# Mutating a nanobody against a tetracyclin repressor-like protein

The target was Tetracyclin repressor-like C-terminal domain-containing protein, from Pseudomonadota.

Target sequence: MGIDPLRGCPFQNLSQEMSGLDEDFQSYFATLFGRWRGAIAAALAKGQANGTVRKDIDPECVATLVVASHQGVVSMIKATQDKNVGHAAATAFFDYLESLRP

Starting nanobody, numbered sequentially along the chain: QVQLQESGGGLVQAGGSLRLSCAASGYLFFLYSMGWYRQAPGKEREFVAAIDLLDNTNYADSVKGRFTISRDNAKNTVYLQMNSLKPEDTAVYYCAAEFGFGSDFPYWGQGTQVTVSS

Structure prediction before any mutation:
């Protein structure tokens, strides 16, 4: 399980899951997600270099998970009127971010 | 969760300068876009300046050339250098944080009062 999570990154094919959209719409989403994912990956790699992010993660894979998870949390907060559901989702997301400490 | 604490506000004469600081206590501060907003009495909160996680900056037209936003990720702190202050800059200044490039749910500090006398 330790090494396999990097090989089995559940979000490495995120762009393929969106490929059923028309070409202009697909290009727009690919640009938005790629830009955000790239920035997060660069920031995580910087954190690994300066000792604020643990070195045993793949920044590209983790960035994909972070972007997808953040969008999911935002969607749940917007969609629900239940403060407890929104709070639980946000708490889980930030707990995951804390796990990235060295 | 990010917690934000502003400091550096106060009373200053027109033409003077102030530097506001916003200390963040959350982990992974460098993954947040940071911003400053202000609210004058009887007015709605308005955008002042922002810096994203790639250090790109954006400013309200009313402060361009006078205010500079910057960040120090090693200190988990964002700054607003305010020069050439005018009485119309008088407001409570709020630090804000948004994960990544933004969301509908920013985190806010408690605010710091800036008063510019003529």
């Amino acid at each position: 399980m330790g090494i396999d999570p990097l090989r089995g990154c559940p979000f490495q094919n995120l762009s393929q899951e969106m490929s059923g959209l028309d070409e202009d719409f697909q290009s727009y989403f690919a640009t938005l997600f790629g830009r955000w994912r790239g920035a997060i990956a660069a920031a995580l790699a910087k954190g690994q270099a300066n000792g604020t992010v643990r070195k045993d993660i793949d920044p590209e894979c983790v960035a994909t998970l972070v972007v997808a998870s953040h969008q999911g949390v935002v969607s749940m907060i917007k969609a629900t009127q239940d403060k407890n559901v929104g709070h639980a989702a946000a708490t889980a997301f930030f707990d995951y971010l804390e796990s990235l400490r060295p | 969760q990010v917690q934000l604490q502003e400091s550096g506000g106060g009373l200053v004469q027109a033409g003077g300068s102030l530097r506001l600081s916003c200390a963040a206590s959350g982990y992974l501060f460098f993954l947040y876009s940071m911003g400053w907003y202000r609210q004058a009495p009887g007015k709605e909160r308005e955008f002042v300046a922002a810096i994203d996680l790639l250090d790109n900056t954006n400013y309200a037209d009313s402060v361009k050339g006078r205010f500079t936003i910057s960040r120090d990720n090693a200190k988990n702190t964002v700054y607003l250098q305010m020069n050439s202050l005018k009485p119309e800059d008088t407001a409570v200044y709020y630090c804000a944080a948004e994960f990544g490039f933004g969301s509908d749910f920013p985190y806010w500090g408690q605010g710091t009062q800036v008063t510019v006398s003529s």

All structures and binding outcomes here were computed predictions, not measurements.

## Trial 1: Leu31 to Phe

Binder Leu31, in CDR1, became a larger, aromatic Phe. The leucine had no assignable contacts, because the starting design could not be placed reliably on the target. With this mutation, predicted binding went down. The variant's placement was also uncertain, leaving no structural explanation, and the start remained the working design.

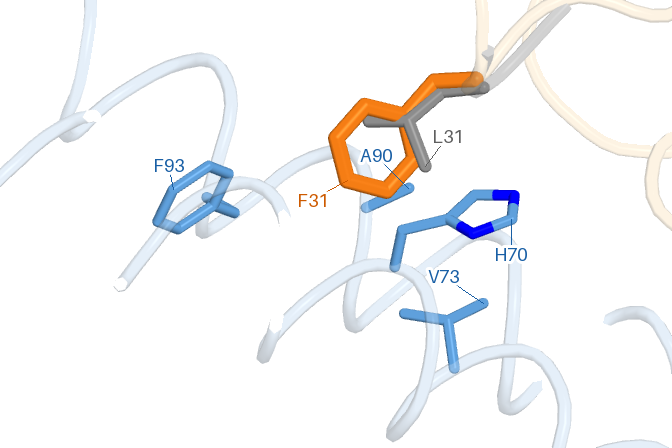
Leu31 to Phe near target His70, Val73, Ala90 and Phe93, with the old binder overlaid on the new pose (old side chain gray, new orange, target residues blue). The close-ups each come from a single predicted structure, whose polar contacts are dashed; the description keeps to bonds found in a majority of the models.

## Trial 2: Tyr27 to Arg

Binder Tyr27, another CDR1 residue with unknown partners, traded its aromatic ring for a flexible, positively charged Arg. The modelled grip loosened. No dependable pose emerged to show why, and the tyrosine stayed.

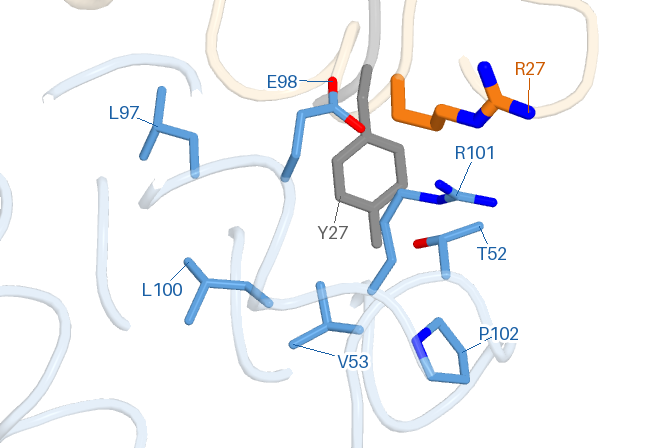
Tyr27 to Arg, with target Thr52, Leu97, Glu98 and Arg101.

## Trial 3: Phe99 to Tyr and Phe105 to Met

In the binder's CDR3, Phe99 gained a hydroxyl as Tyr, and Phe105 became a flexible Met; neither had defined contacts beforehand. The pair was predicted to make little difference to binding. Tyr99 lay against target Ala90 and Phe94, while Met105 found no consistent partner. Those contacts brought no evident advantage, and neither mutation was kept.

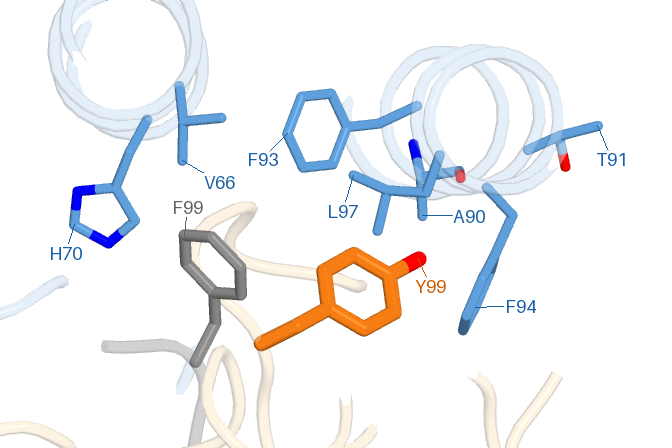
Phe99 to Tyr, with target Ala90, Phe93, Phe94 and Leu97.

## Trial 4: Tyr27 to Val and Phe99 to Tyr

On the still unplaced starting binder, Tyr27 shrank to Val and Phe99 became Tyr. The prediction: a worse binder. With no reliable pose and neither mutation tested alone, the loss could not be assigned, and both were dropped.

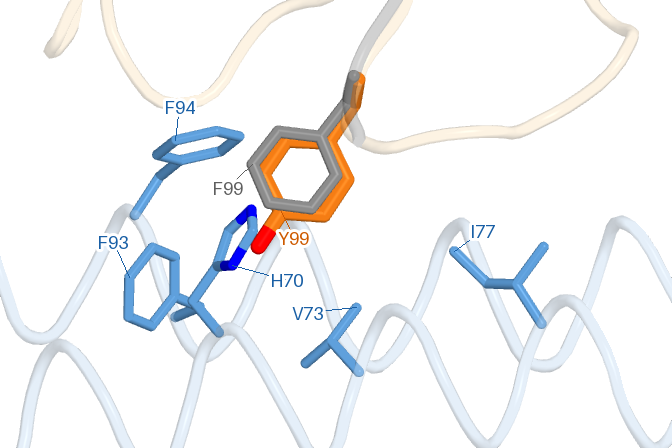
Phe99 to Tyr near target His70, Phe93 and Phe94, with the old binder overlaid on the new pose.

## Trial 5: Leu31 to Ile and Phe105 to Met

Binder Leu31 became its isomer Ile and Phe105 became Met, keeping both positions hydrophobic. Their earlier partners were unknown. With these mutations, expected binding stayed about flat. The pose remained unresolved, and the working design was unchanged.

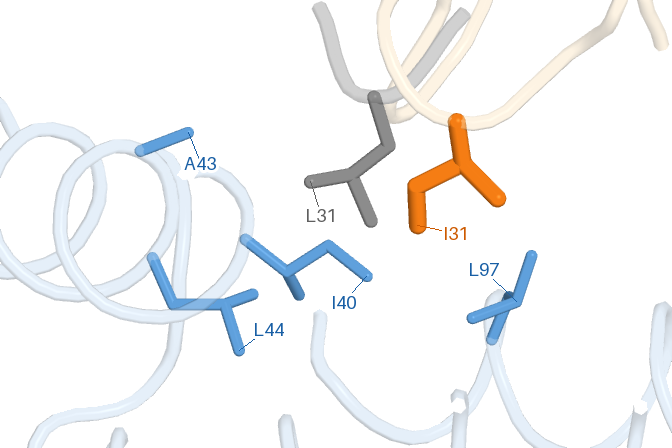
Leu31 to Ile, with target Ile40, Ala43, Leu44 and Leu97.

## Trial 6: Phe101 to Tyr

Binder Phe101, a CDR3 residue with no established contacts, became Tyr. The computed grip was much as before. The model could not say where the added hydroxyl sat, and the mutation was set aside.

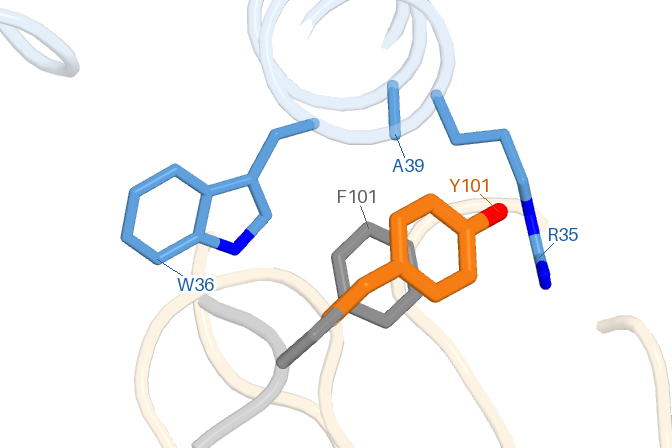
Phe101 to Tyr, with target Arg35, Trp36 and Ala39.

## Trial 7: Phe99 to Ile and Asp104 to Gly

Changing binder Phe99 to Ile and Asp104 to Gly removed a ring and a negative charge from CDR3, whose contacts were still undefined. The variant was predicted to bind about as well as the start. It too lacked a trustworthy placement and was not kept.

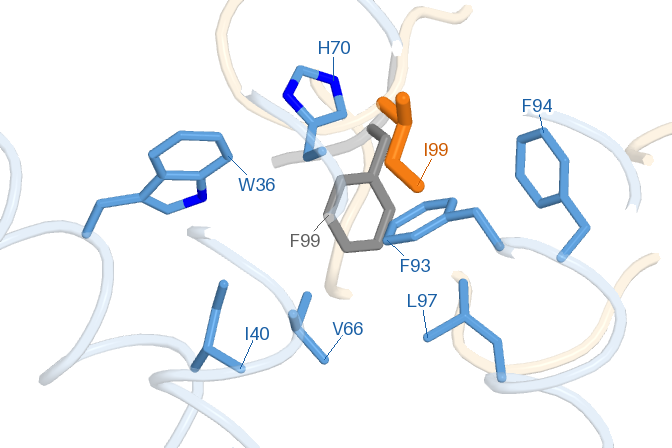
Phe99 to Ile, with target Val66, His70, Phe93 and Phe94.

## Trial 8: Leu54 to Ile and Gly100 to Ser

Binder Leu54 in CDR2 became Ile, and Gly100 in CDR3 became Ser, neither having had identifiable partners. The modelled result: a better binder, which became the working design.

The nanobody now had a defined pose. Ile54 rested against Arg35 and Trp36 on a target helix, and the backbone of Ser100 hydrogen-bonded to target His70. The branched Ile may have suited that surface, and replacing glycine may have steadied CDR3, but their effects were not separated.

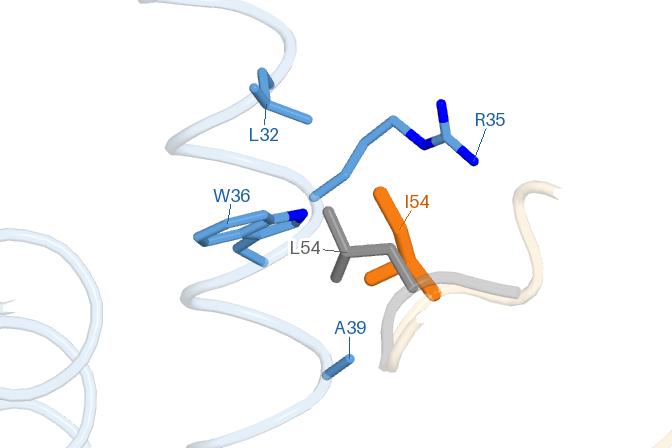
Leu54 to Ile near target Arg35 and Trp36, with the old binder overlaid on the new pose.

## Trial 9: Gly102 to Asp

Binder Gly102, in CDR3, had no persistent target contact. When it was replaced by Asp, predicted binding fell. The pose became uncertain again, so contacts could not explain the loss, and the working design kept its glycine.

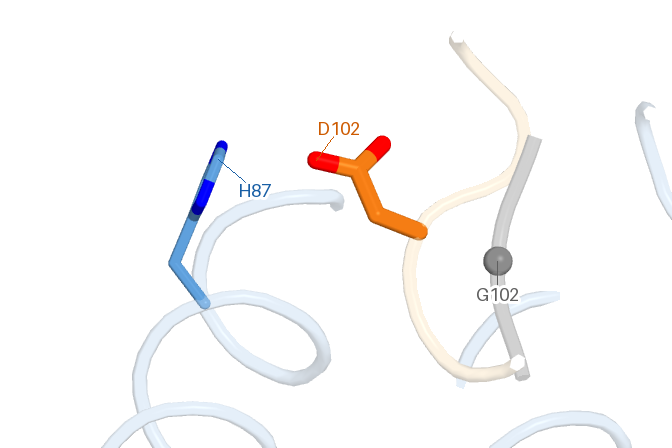
Gly102 to Asp, with target His87.

## Trial 10: Ser100 to Leu and Gly102 to Asp

Binder Ser100, whose backbone bonded to target His70, became Leu, while the unengaged Gly102 again became Asp. The predicted grip tightened greatly, and both mutations were carried forward.

In a shifted pose, binder Leu100 met target Phe93, and Asp102 sat against target His87 and Ala90, hydrogen-bonding to the histidine. Binder Asp104 and Phe105 also reached target Lys83 and His87, respectively. Only the leucine distinguished this variant from the previous one, so its hydrophobic contact plausibly seated the loop where the aspartate could be useful. Leucine without that aspartate was not tested.

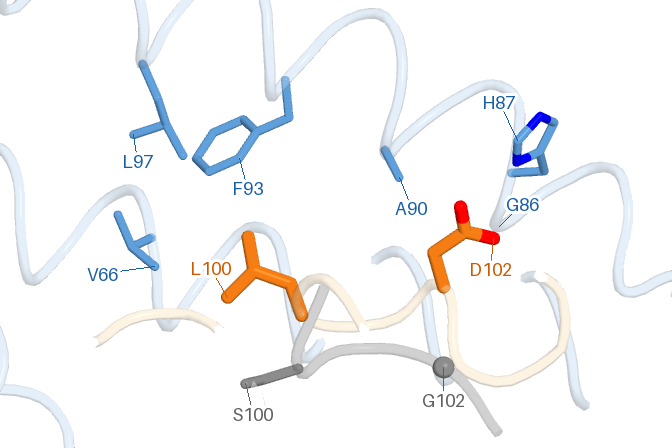
Ser100 to Leu and Gly102 to Asp, with target Val66, His87, Ala90 and Phe93.

## Trial 11: Tyr27 to Trp and Asp102 to Asn

Binder Tyr27 became Trp, and Asp102, bonded to target His87, became neutral Asn. The tyrosine had lain against target Leu97, Glu98, Leu100 and Arg101, hydrogen-bonding to the target backbone at Thr52, Leu100 and Arg101. These mutations made the nanobody bind far worse in the model and were discarded.

The pose moved, bringing binder Phe101 against target Gly86. Trp27 touched target Val53, Leu97 and Arg101 and bonded to target Glu98, but the backbone bonds were gone. Asn102 stayed beside target His87 without its hydrogen bond. Either loss could have mattered.

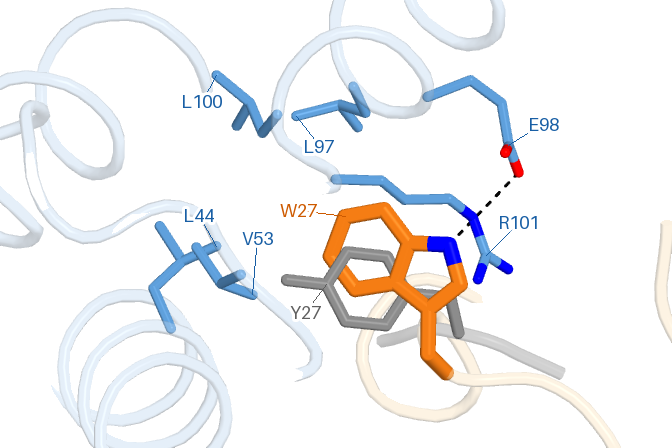
Tyr27 to Trp near target Val53, Leu97, Glu98 and Arg101, with the old binder overlaid on the new pose.

## Trial 12: Tyr27 to Phe and Phe105 to Gln

Binder Tyr27, bonded to the target backbone, became Phe, and Phe105, against target His87, became polar Gln. The computed verdict: a far worse binder, not retained.

Phe27 kept the ring's neighbours and added target Val53, but made none of the backbone hydrogen bonds. Gln105 still touched target His87. The missing hydroxyl was a likely cause, although losing the ring at binder position 105 may also have cost something.

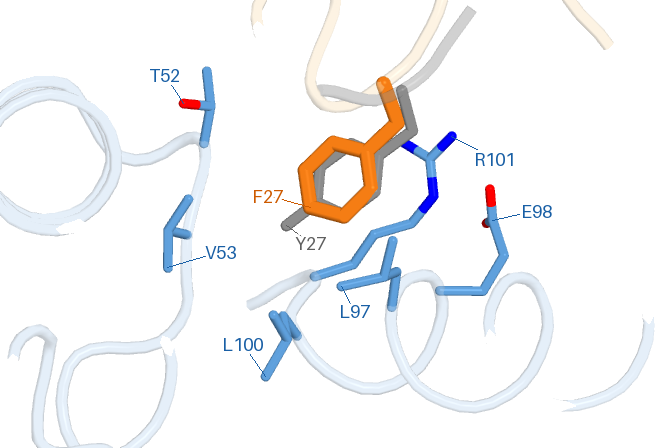
Tyr27 to Phe, with target Thr52, Val53, Leu100 and Arg101.

## Trial 13: Phe101 to Trp

Binder Phe101 sat between helical stretches of the target, with Ser69, His70 and Val73 on one side and Ala89, Ala90 and Phe93 on the other. When it was enlarged to Trp, predicted binding rose sharply, and the mutation joined the working design.

Trp101 kept all those neighbours, reached target Gly86 and hydrogen-bonded to its backbone. As the only mutation, it earned the credit. The indole probably filled the space more fully while supplying an NH donor that phenylalanine lacks.

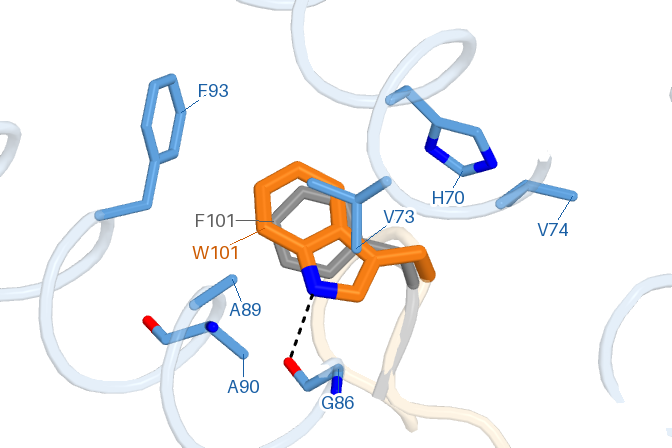
Phe101 to Trp, with target His70, Val73, Gly86 and Phe93.

## Trial 14: Phe30 to Leu and Gly35 to Arg

In CDR1, binder Phe30, which covered target Ile40, Ala43 and Leu44, became Leu. Binder Gly35, with no regular target partner, became Arg. The modelled grip weakened, and neither was kept.

Leu30 touched target Ala39 and Ile40, while binder Arg35 found no lasting contact. As the pose shifted, binder Tyr27, Leu28 and Ile54 picked up target Val53, Leu44 and Leu32, respectively, but Tyr27 lost its backbone bonds to target Thr52 and Leu100. Either the smaller leucine or the bulky arginine could have displaced CDR1.

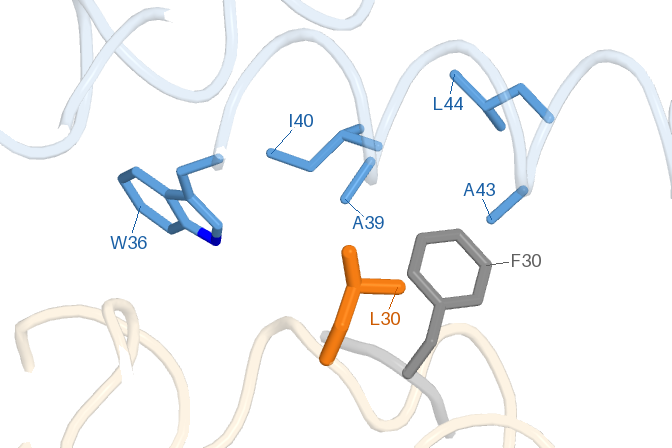
Phe30 to Leu, with target Ala39, Ile40, Ala43 and Leu44.

## Trial 15: Leu31 to Asp and Ile54 to Tyr

Binder Leu31, touching target Ile40 and Leu97, became Asp, and binder Ile54, against target Arg35 and Trp36, became Tyr. The pair made expected binding far worse and was dropped.

No reliable pose survived. A carboxylate among hydrophobic side chains would be costly, and the tyrosine may have been too large, but there were no contacts to confirm either idea.

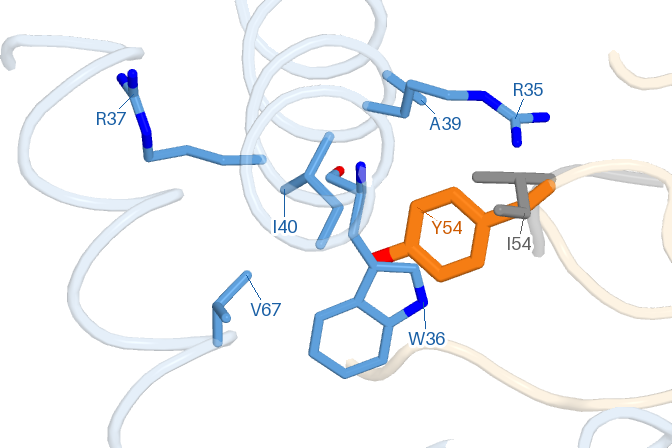
Ile54 to Tyr near target Arg35, Trp36 and Ile40, with the variant overlaid on the earlier design's pose.

## Trial 16: Ser103 to Phe and Phe105 to Leu

Binder Ser103, which only grazed target Asp4, became Phe, and Phe105, against target Lys83 and His87, became Leu. The prediction: a weaker binder, so the working design stood.

Phe103 reached target Val74 and Ile77, while Leu105 kept only His87. Binder Phe99 replaced binder Leu100 against target Phe93. The new hydrophobic contacts apparently did not repay the disturbance to CDR3.

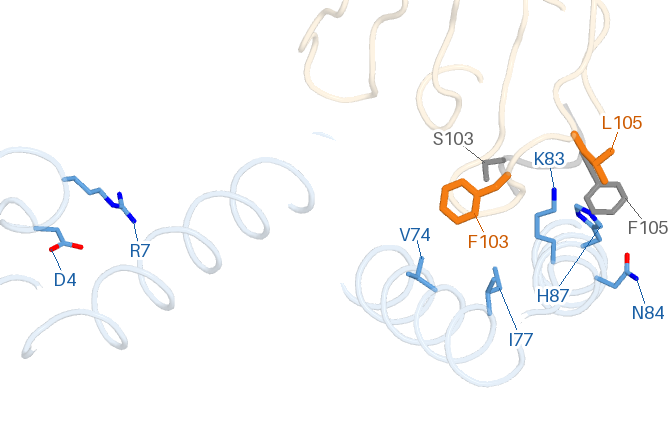
Ser103 to Phe and Phe105 to Leu, with target Val74, Ile77, Lys83 and His87.

## Trial 17: Glu98 to Ser and Pro106 to Ser

Binder Glu98 and Pro106, near opposite ends of CDR3, made no sustained target contact. With both changed to Ser, computed binding dropped steeply, and the variant was discarded.

Neither serine engaged the target, yet the pose moved. Binder Phe99 gained target Phe93, while Asp102 came away from target His87 and Ala90, losing its hydrogen bond. One or both original residues probably supported the loop's shape, as a rigid proline often does.

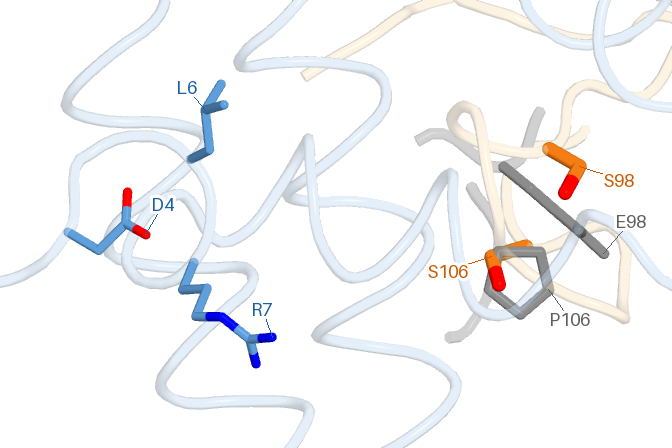
Glu98 to Ser and Pro106 to Ser, with target Asp4, Leu6 and Arg7.

## Trial 18: Leu100 to Ile and Ser103 to Gly

Binder Leu100, now lying against target Val66 and Phe93, became Ile, and Ser103, just brushing target Asp4, became Gly. The predicted grip loosened greatly, and both were dropped.

Ile100 instead touched target His70 and bonded to it through the binder backbone, as Ser100 had. Binder Phe99 took over target Phe93, and Phe105 lost target Lys83. Branching nearer the backbone may have denied Ile the leucine's fit, though glycine could also have slackened the loop.

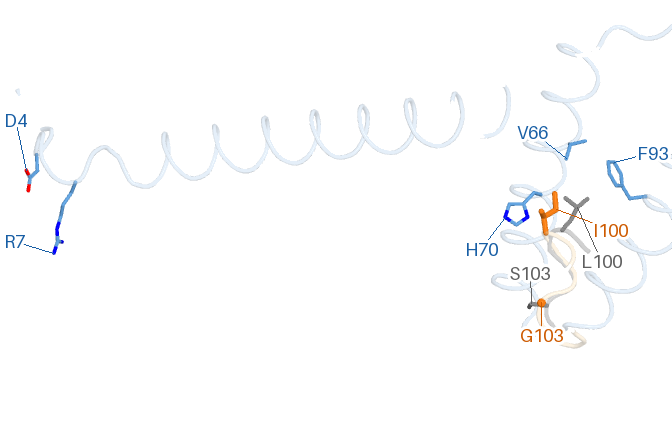
Leu100 to Ile and Ser103 to Gly, with target Asp4, Val66, His70 and Phe93.

## Trial 19: Ser103 to Asp and Phe105 to Ser

Binder Ser103, at the fringe of target Asp4, became Asp, and Phe105, covering target Lys83 and His87, became Ser. Together they made the nanobody bind worse in the model and were not adopted.

In a shifted pose, Asp103 met target Lys83, while Ser105 had no stable partner. The hydrogen bond to target His87 passed from binder Asp102 to Asp104. Binder Leu100 lost target Val66, and Phe99 exchanged target Ala90 for Phe93. Placing an acid beside the lysine seemingly could not offset the lost packing.

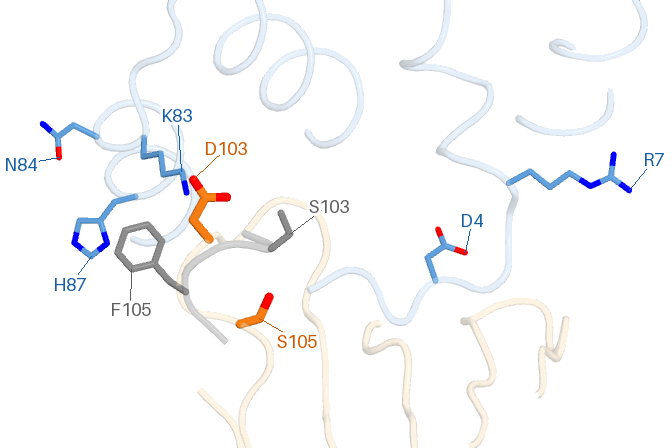
Ser103 to Asp and Phe105 to Ser, with target Asp4, Lys83 and His87.

## The final design and what the target favored

The best design came from trial 13 and was predicted to bind far better than the start. It carried Leu54 to Ile, Gly100 to Leu (by way of Ser), Phe101 to Trp and Gly102 to Asp.

Final sequence: QVQLQESGGGLVQAGGSLRLSCAASGYLFFLYSMGWYRQAPGKEREFVAAIDLIDNTNYADSVKGRFTISRDNAKNTVYLQMNSLKPEDTAVYYCAAEFLWDSDFPYWGQGTQVTVSS

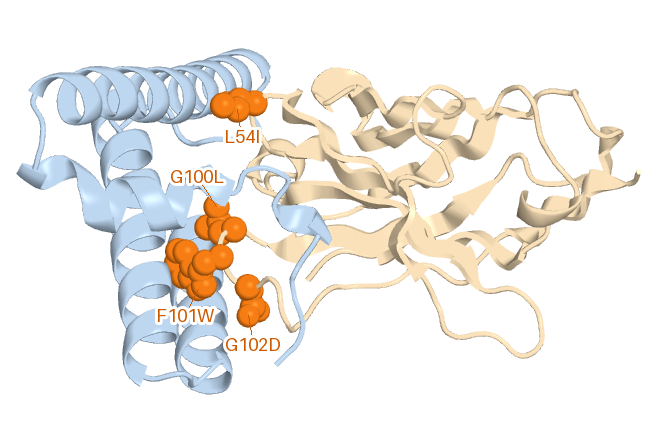
The whole final complex, with the target pale blue, the binder pale orange and side chains differing from the start as orange spheres.

The predictions favored hydrophobic packing against the target's helices, secured by well-placed hydrogen bonds. In the binder's CDR3, that meant Trp101 spanning target His70 to Phe93 and bonding to the Gly86 backbone, a leucine at 100 against target Val66 and Phe93, and, alongside that leucine, Asp102 bonding to target His87. Binder Phe99 covered target Ala90, Phe94 and Leu97, Asp104 formed a salt bridge with target Lys83, and Phe105 lay over that lysine and His87.

Elsewhere, the preferred binder had a tyrosine at 27, offering both a ring and a hydroxyl for the target backbone. Its hydrophobic Leu28, Phe30 and Leu31 covered the patch around target Ile40 and Leu97, while its aliphatic Leu53 and Ile54 met target Trp36.

The predictions argued against replacing binder Tyr27, putting charge or extra bulk at 31 and 54, or, once the pose was established, disturbing binder Phe30, Glu98, Leu100, Ser103, Phe105 or Pro106. Most of these warnings came from paired mutations, so individual blame remained uncertain. New contacts generally did not help predicted binding when existing hydrogen bonds or CDR3 packing were lost in exchange.